Substitutions in a minibinder against a cyclic nucleotide-binding protein

The target is a cyclic nucleotide-binding domain-containing protein from Hyphomicrobiales.

Target sequence: MGLHDEIDPAIRRLAAGETLFAAGDETRGFFEVRTGRVRLMRFGADGRETALFTAGPGERFAEASLFAARYHCDAIALSDAMVACFPRAACLARLNDDAPARFDLTADLARQVMMLRSRLTLRDIRSARERVLAFLVAEAGDDGRTVAFGGSLREIASAIGLTPEAFYRTLARLESEGAIERKAGRIALT

Starting minibinder: MFDFFSLSKEESRRVYRFLKDEDDYLTRRYDKNGGFSGFSAQEAFVYLALKYAFENGLFEKLFA

Structure prediction before any mutation:
């Protein structure tokens, strides 16, 4: 999402352990980490904490909160950190005033819906091998064979109905068979 | 890459319906769960963005 292009951010410094925002706080904007690390967490109805992810330098977070009056998760600095805040009002004004920004949002949402629909279909596949291969094909970039991911492998495993152990075992087997290659943050079908 | 600037009327209707179906699906899940319980970060983003866009007529501005 390119809403932050042409918007001047406000820089915020955080001490380790400092809360950037809590669930229920009025949304100020979304953020990009410049230095340090920020952890996002959500509490379920049963009170259990669910870690959403940890953002490091260059990574953005809380974009979803632009579309709600209040934050739906907590964000806490894991280290001393600097973050850029892109104000909500400016981002929403751009969507209301700029047709190209609206087209970009619509295209991005359509792609994400297609990805989510593919992941739901994958949960019906019986074999771990088939689930992993189908996921890699569905998530491949423009070259049709390379999947870039910045998130947790546990989250991917959950999305396709595998335990983390089964997912890792399946990846290792596929790699040993020559069906995939793994490098930091990328998996390529051979 | 899909080029929304060159969509036909029929293609625009299909995209609109596709997004509306997902909005309806995620809304039913949200209501059933009493919130975002069980939603991934991506699902939460899509739900909130679709809800906002439909409520504020953003898609209608594109396809009018």
């Amino acid at each position: 999402m390119g809403l932050h292009d042409e918007i001047d951010p406000a820089i915020r410094r955080l001490a380790a352990g400092e809360t950037l925002f809590a669930a229920g706080d009025e949304t100020r904007g979304f953020f990009e980490v410049r230095t340090g690390r920020v952890r996002l967490m959500r509490f379920g109805a049963d009170g259990r904490e669910t870690a959403l992810f940890t953002a490091g330098p260059g990574e953005r977070f809380a974009e979803a909160s632009l579309f709600a009056a209040r934050y739906h998760c907590d964000a806490i600095a894991l280290s001393d950190a600097m973050v850029a805040c892109f104000p909500r009002a400016a981002c929403l004004a751009r969507l209301n005033d700029d047709a190209p920004a609206r087209f970009d949002l619509t295209a991005d949402l359509a792609r994400q819906v297609m990805m989510l629909r593919s992941r739901l279909t994958l949960r019906d596949i019986r074999s771990a091998r088939e689930r992993v291969l189908a996921f890699l094909v569905a998530e491949a970039g423009d070259d049709g064979r390379t999947v870039a991911f910045g998130g947790s492998l546990r989250e991917i495993a959950s999305a396709i109905g595998l335990t983390p152990e089964a997912f890792y075992r399946t990846l290792a087997r596929l790699e040993s068979e020559g069906a995939i290659e793994r490098k930091a943050g990328r998996i390529a079908l051979t | 890459m899909f080029d929304f600037f060159s969509l036909s009327k029929e293609e625009s209707r299909r995209v609109y319906r596709f997004l509306k179906d997902e909005d309806d699906y995620l809304t039913r899940r949200y209501d059933k769960n009493g919130g975002f319980s069980g939603f991934s970060a991506q699902e939460a983003f899509v739900y909130l963005a679709l809800k906002y866009a439909f409520e504020n007529g953003l898609f209608e501005k594109l396809f009018a």

All structures and binding effects here are computed predictions, not laboratory measurements.

1. The first mutant is Phe18Val/Phe36Gln/Ala49Leu. Binder Phe18, in helix 1, touches target Val113 and Met114; loop residue Phe36 meets target Arg42 and His72; and Ala49, in helix 2, sits against target Phe67 and Leu109. The mutant underperforms in silico, so the start remains the working design. It cannot be placed reliably on the target. Lost aromatic surface or crowding at position 49 could be responsible.

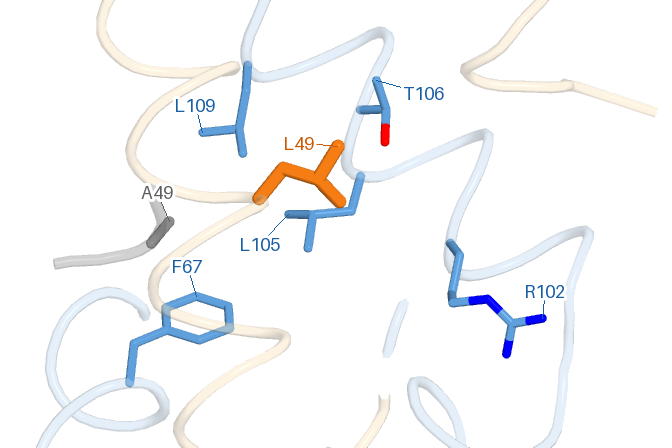
Ala49Leu overlaid on the starting pose, with the old side chain gray, the new one orange, and target residues including Phe67 and Leu109 blue. Only one of the repeated predictions is pictured each time, with dashes for its possible hydrogen bonds; a bond that most other predictions lack is treated as absent in the text.

2. Ala53Phe changes a helix 2 residue that has no consistent target contact. The result is a predicted gain, and this becomes the working design. The new ring reaches target Phe67, Leu95 and Leu105, while binder Leu58 and Lys61 pick up contacts with target Asn96. Phenylalanine probably fills a hydrophobic space that alanine's methyl group is too short to reach.

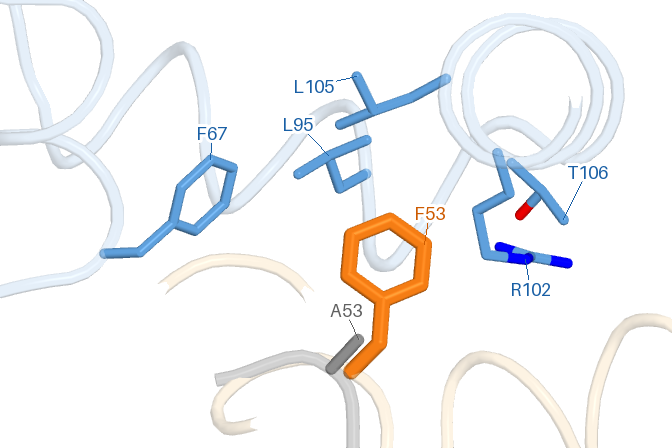
Ala53Phe with target Phe67, Leu95 and Leu105.

3. Next is Phe4Asn/Leu58Lys/Leu62Ile. Phe4, in the binder's N-terminal loop, lies against target Phe103, Thr106 and Ala107. In helix 3, Leu58 touches target Asn96 and Arg102, and Leu62 touches target Arg102, Phe103 and Thr106. The predicted loss is large, and the mutant is dropped. No dependable binding geometry emerges, though a polar asparagine on a nonpolar patch and a lysine near a positive arginine are both plausible costs.

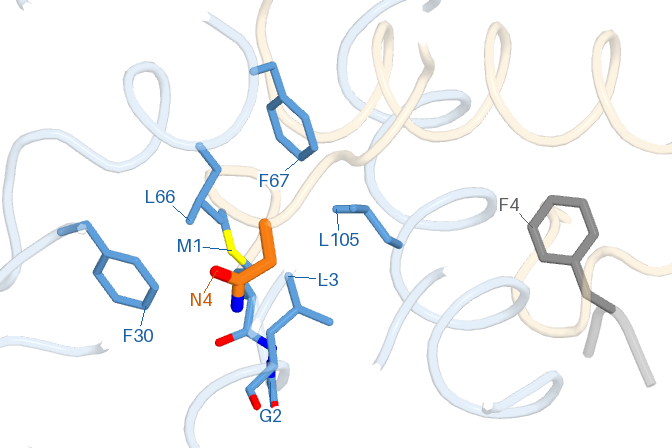
Phe4Asn overlaid on the earlier pose, with target Leu3, Phe30, Leu66 and Phe67.

4. Phe4Ile/Phe5Ala removes neighboring rings from the N-terminal loop. Phe4 contacts target Phe103, Thr106 and Ala107, and Phe5 contacts target Pro100 and Phe103. This mutant is expected to be a much stronger binder and is carried forward. Ile4 keeps its predecessor's partners, Ala5 retains target Phe103, and binder Ser40 now meets target Glu155. Aromatic rings seem unnecessary here, but the contacts do not explain the size of the gain.

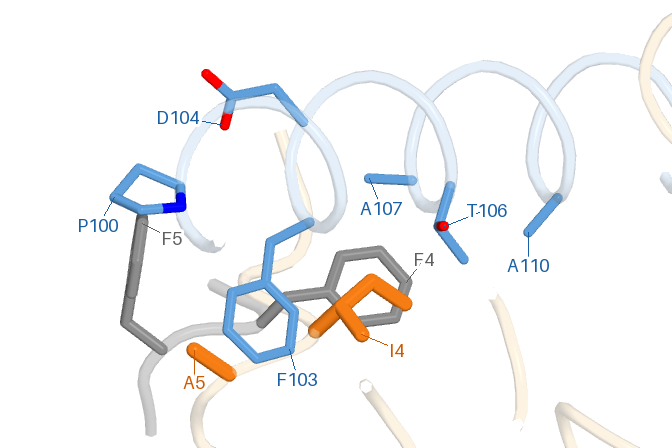
Phe4Ile/Phe5Ala with target Pro100, Phe103, Thr106 and Ala107.

5. Leu48Ile alters a helix 2 residue resting on target Ala64 and Ala68. It underperforms the working design in silico, so leucine stays. Isoleucine touches target Phe67 and His72 instead, and binder Phe45 loses target Glu63 and Phe67. The two side chains are equal in size, so the likely issue is shape: branching closer to the backbone may disturb the fit of Phe45, one helical turn away.

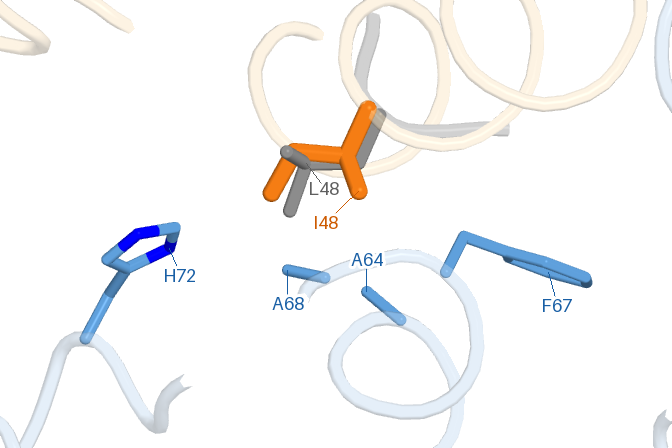
Leu48Ile among target Ala64, Phe67, Ala68 and His72.

6. Lys9Arg/Ser12Arg changes helix 1 positions that make no lasting contact with the target. A predicted loss follows, and the pair is set aside. Neither arginine engages the target, and binder Ser40 loses target Glu155. The contacts offer no direct link between these substitutions and the result.

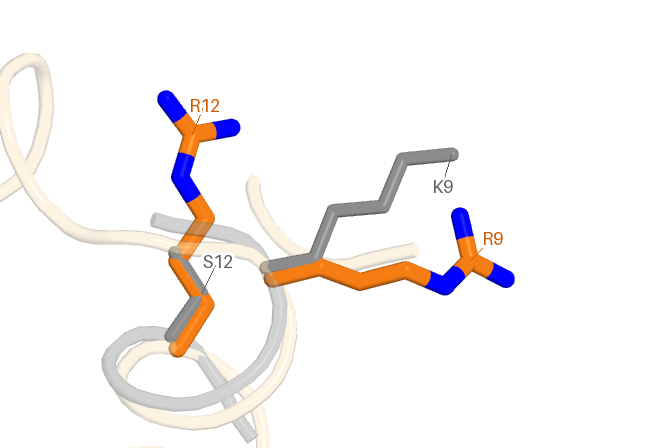
Lys9Arg/Ser12Arg, with no target residue near enough to draw.

7. Phe2Ile/Val46Ser/Phe63Ile spans the binder. Loop residue Phe2 grazes target Ala107, Val46 in helix 2 sits against target Gln112 and Leu116, and Phe63 in helix 3 touches target Thr106. The mutant is expected to bind much more weakly and is discarded. Ile2 and Ser46 only skim the target, Ile63 has no regular partner, and hydrogen bonds to target Gln112 and Asn96 are lost. A new salt bridge from binder Glu60 to target Arg102 does not compensate. Small, polar serine in mostly hydrophobic surroundings is a reasonable suspect, though it is not tested alone.

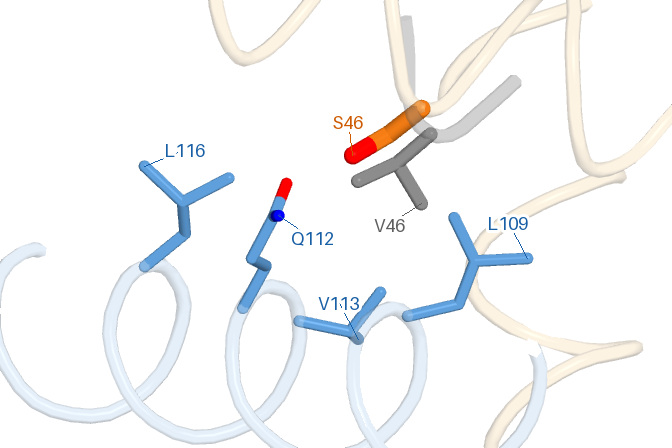
Val46Ser facing target Leu109, Gln112, Val113 and Leu116.

8. In Phe18Trp/Tyr25Asp/Gln42His, the first two substitutions lie in helix 1, where Phe18 touches target Val113 and Met114 and Tyr25 touches target Leu120. Gln42, in helix 2, hydrogen-bonds to target Gln112 and Arg119 and leans on Leu116. The combination underperforms heavily in silico and is not kept. Trp18 retains only target Met114, Asp25 merely brushes target Arg117, and His42 keeps target Gln112 and Leu116 but not Arg119. Uncovering the target's Leu120 and losing that hydrogen bond may both contribute.

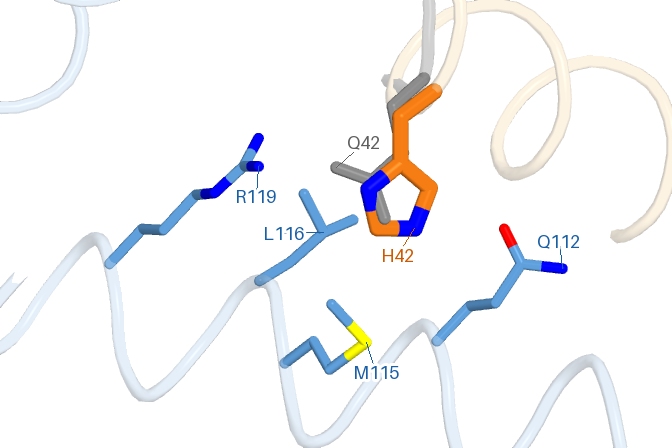
Gln42His with target Gln112, Met115, Leu116 and Arg119.

9. Lys61Gln replaces a helix 3 lysine that hydrogen-bonds to target Asn96, including its backbone, and lies against the like-charged target Arg102. The prediction is a loss, so lysine remains. Glutamine gives up the hydrogen bonds and makes only glancing contact with the arginine. Those interactions apparently outweigh any benefit from removing charge repulsion.

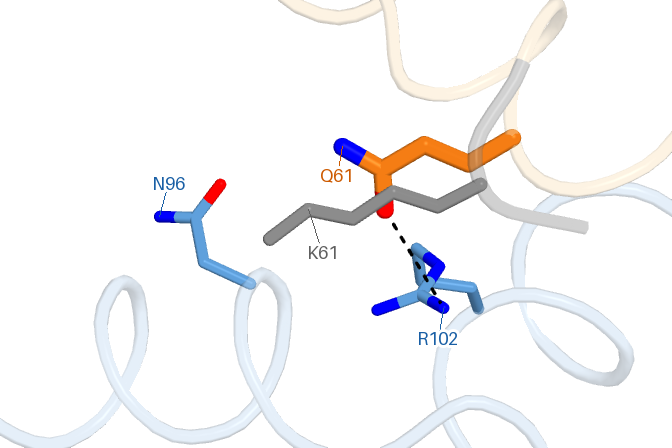
Lys61Gln beside target Asn96 and Arg102.

10. Ser12Arg/Phe18His/Ala41Glu involves helices 1 and 2. Ser12 has no regular partner, Phe18 touches target Val113 and Met114, and Ala41 makes a backbone hydrogen bond with target Glu155. The mutant outperforms the working design in silico and replaces it. Arg12 stays off the interface, and His18 keeps target Met114 while binder Leu19 takes up target Val113. Glu41 forms a salt bridge with target Arg42, hydrogen-bonds to target His72 and touches target Phe53. This charge complementarity is the most plausible explanation, although no mutant isolates it.

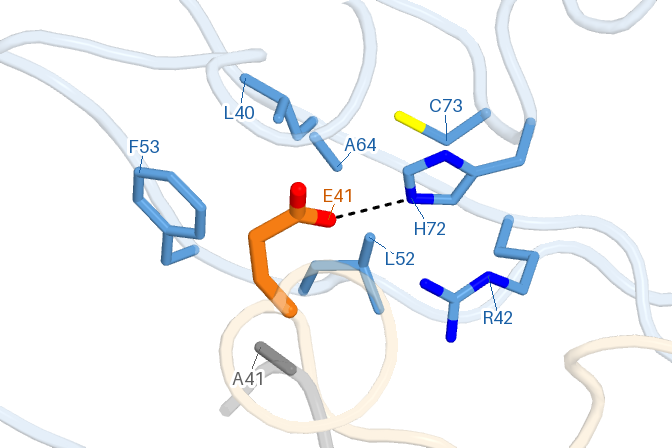
Ala41Glu with target Arg42, Phe53 and His72.

11. Phe2Ile/Arg17Asp/Leu48Ile comes next. Loop residue Phe2 now rests on target Ala110 and Arg111, Arg17 in helix 1 has no stable contact, and Leu48 touches target Ala64 and Ala68. A large predicted loss rules the mutant out. Ile2 meets target Ala110 and Met114, Asp17 stays unengaged, and Ile48 adds target Phe67 and His72. Elsewhere, binder Glu41 loses its salt bridge, and His18 and Ser40 lose their partners. Leu48Ile probably contributes, given its result alone, even though it touches more residues here.

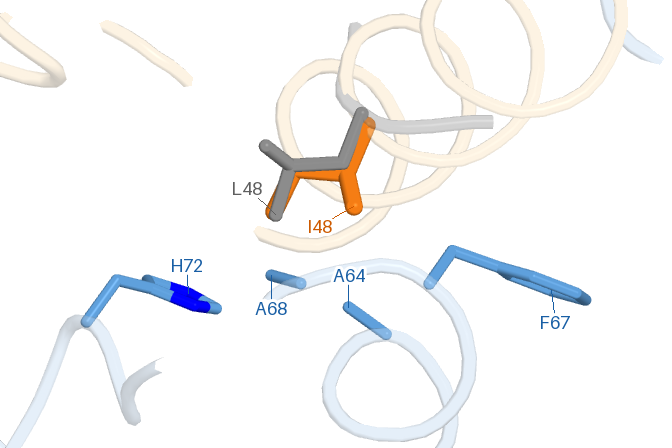
Leu48Ile with target Ala64, Phe67, Ala68 and His72.

12. His18Leu/Phe45Asp pairs a helix 1 substitution with one in helix 2. His18 touches target Met114, and Phe45 nestles among target Glu63, Ala64, Phe67 and Gln112. The mutant is expected to be a weaker binder, leaving the working design unchanged. Leu18 reaches target Val113 as well as Met114, but Asp45 retains only target Ala64. Swapping a broad ring for a short carboxylate near the target's acidic Glu63 is the likelier cost.

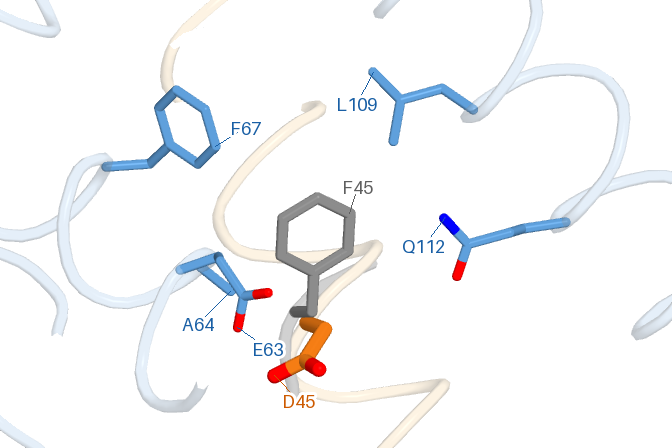
Phe45Asp with target Glu63, Ala64, Phe67 and Gln112.

13. Val46Trp/Leu50Tyr puts aromatic side chains into helix 2, where Val46 touches target Leu109 and Leu116, and Leu50 touches target Leu109 and Val113. In silico it underperforms by a wide margin and is dropped. The modelled complex is too uncertain to read contacts from. Both original residues already meet the target helix, so there may be no room for larger ones.

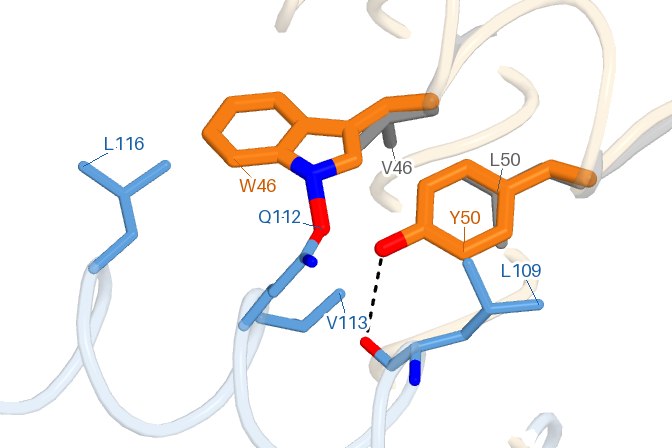
Val46Trp/Leu50Tyr with target Leu109, Gln112, Val113 and Leu116.

14. Ser37Tyr/Glu41Ile/Phe59Val changes a loop and two helices. Ser37 lightly contacts target Arg42, Gly44 and Ala45; Glu41 engages target Arg42, Phe53 and His72; and Phe59, in helix 3, covers target Thr106 and Leu109. Much weaker binding is predicted, and none of these is retained. With no trustworthy placement, the cause is uncertain, but isoleucine cannot make glutamate's polar interactions, and valine has less reach than phenylalanine.

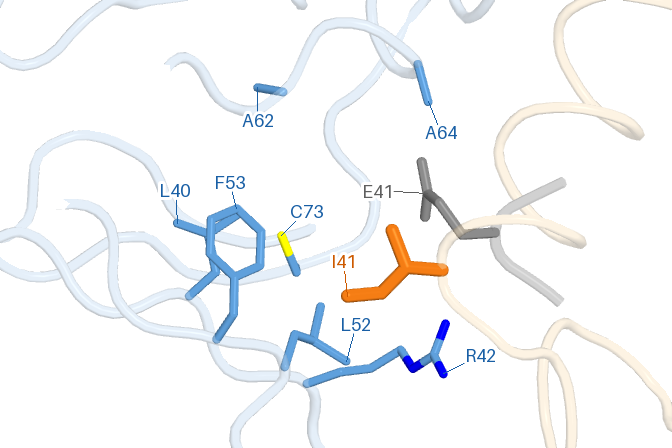
Glu41Ile with target Leu40, Arg42, Leu52 and Phe53.

15. Ala44Ile/Leu48Ile alters successive turns of helix 2, where Ala44 touches target His72 and Leu48 touches target Ala64 and Ala68. The outcome is a large predicted loss, so the working design stands. Ile44 keeps target His72 and Ile48 meets target Phe67 and Ala68, but binder Phe36 loses its hold on target Arg42 and His72, backbone hydrogen bond included. The branched side chains may displace that neighboring loop.

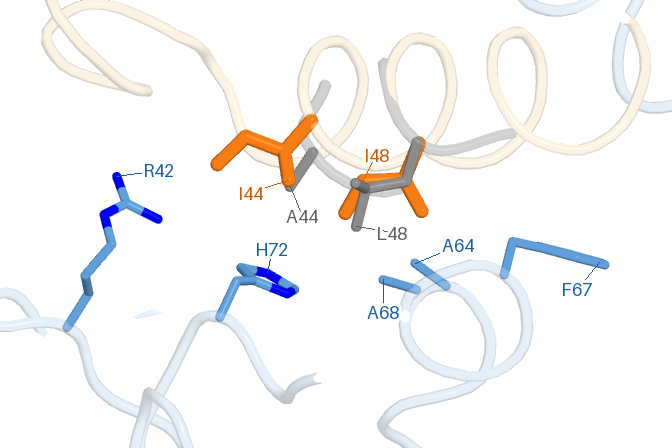
Ala44Ile/Leu48Ile with target Arg42, Phe67, Ala68 and His72.

16. Phe45Asp now appears alone, removing the ring that contacts target Glu63, Ala64, Phe67 and Gln112. It is expected to be a far weaker binder and is not adopted. Aspartate again reaches only target Ala64, while binder Phe36 loses its backbone hydrogen bond and binder Ser40 and Ala44 lose their contacts. Lost packing and a poorly placed charge are likely causes. The milder loss in mutant 12 suggests that His18Leu offsets some of the damage there.

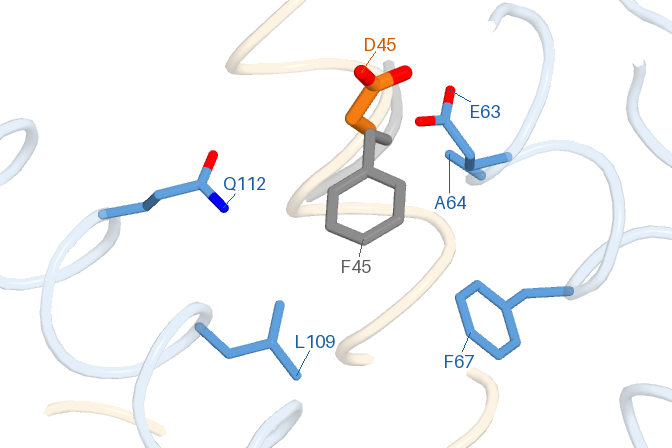
Phe45Asp among target Glu63, Ala64, Phe67, Leu109 and Gln112.

17. Phe45Met offers a flexible, nonpolar side chain in place of the same ring against target Glu63, Ala64, Phe67 and Gln112. It falls far short of the working design in silico. Methionine touches target Met1, Ala64 and Phe67 but misses Glu63 and Gln112, and binder His18, Ser40 and Ala44 lose contacts. Hydrophobicity alone therefore seems insufficient; the ring's size and flat shape probably matter.

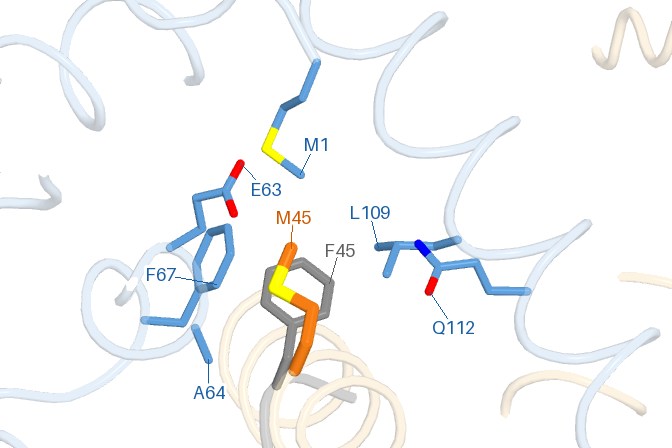
Phe45Met with target Met1, Glu63, Ala64, Phe67 and Gln112.

The best design overall is mutant 10, which carries Phe4Ile/Phe5Ala/Ser12Arg/Phe18His/Ala41Glu/Ala53Phe relative to the start. It is expected to be a much stronger binder than the starting design, and its interface is predicted with confidence.

Final sequence: MFDIASLSKEERRRVYRHLKDEDDYLTRRYDKNGGFSGFSEQEAFVYLALKYFFENGLFEKLFA

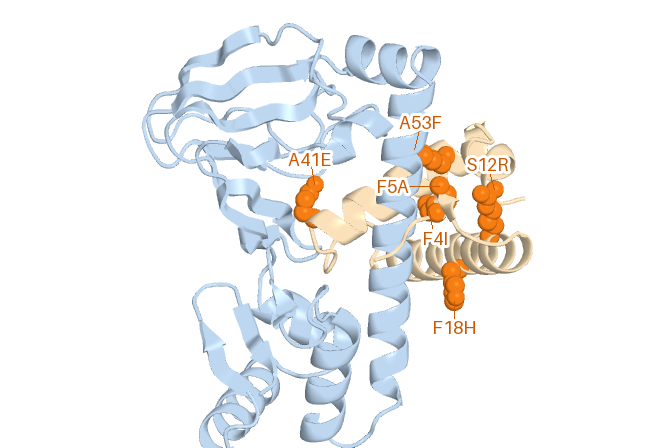
The final complex, with the target pale blue, the binder pale orange and side chains that differ from the start as orange spheres.

For this target, the predictions favor a closely fitted hydrophobic face on binder helix 2. It has phenylalanine at 45 and 53 around target Phe67, leucine rather than isoleucine at 48, and modest nonpolar residues at 44, 46, 49 and 50, although those four are changed only in combinations. Binder Phe59 and Leu62 extend this surface over target Phe103, Thr106 and Leu109, while Ile4 and Ala5 together are preferred to the original rings.

Around that core, the favored design has complementary polar groups: Glu41 toward target Arg42 and His72, Glu22 toward target Arg117, and Gln42 toward target Gln112. The binder backbone at 36 and 39 also holds target Arg42, and lysine is preferred to glutamine at 61. The predictions argue against replacing Phe45 or putting isoleucine at 48 and, less directly, against enlarging residues that already fit or placing polar side chains on the hydrophobic face.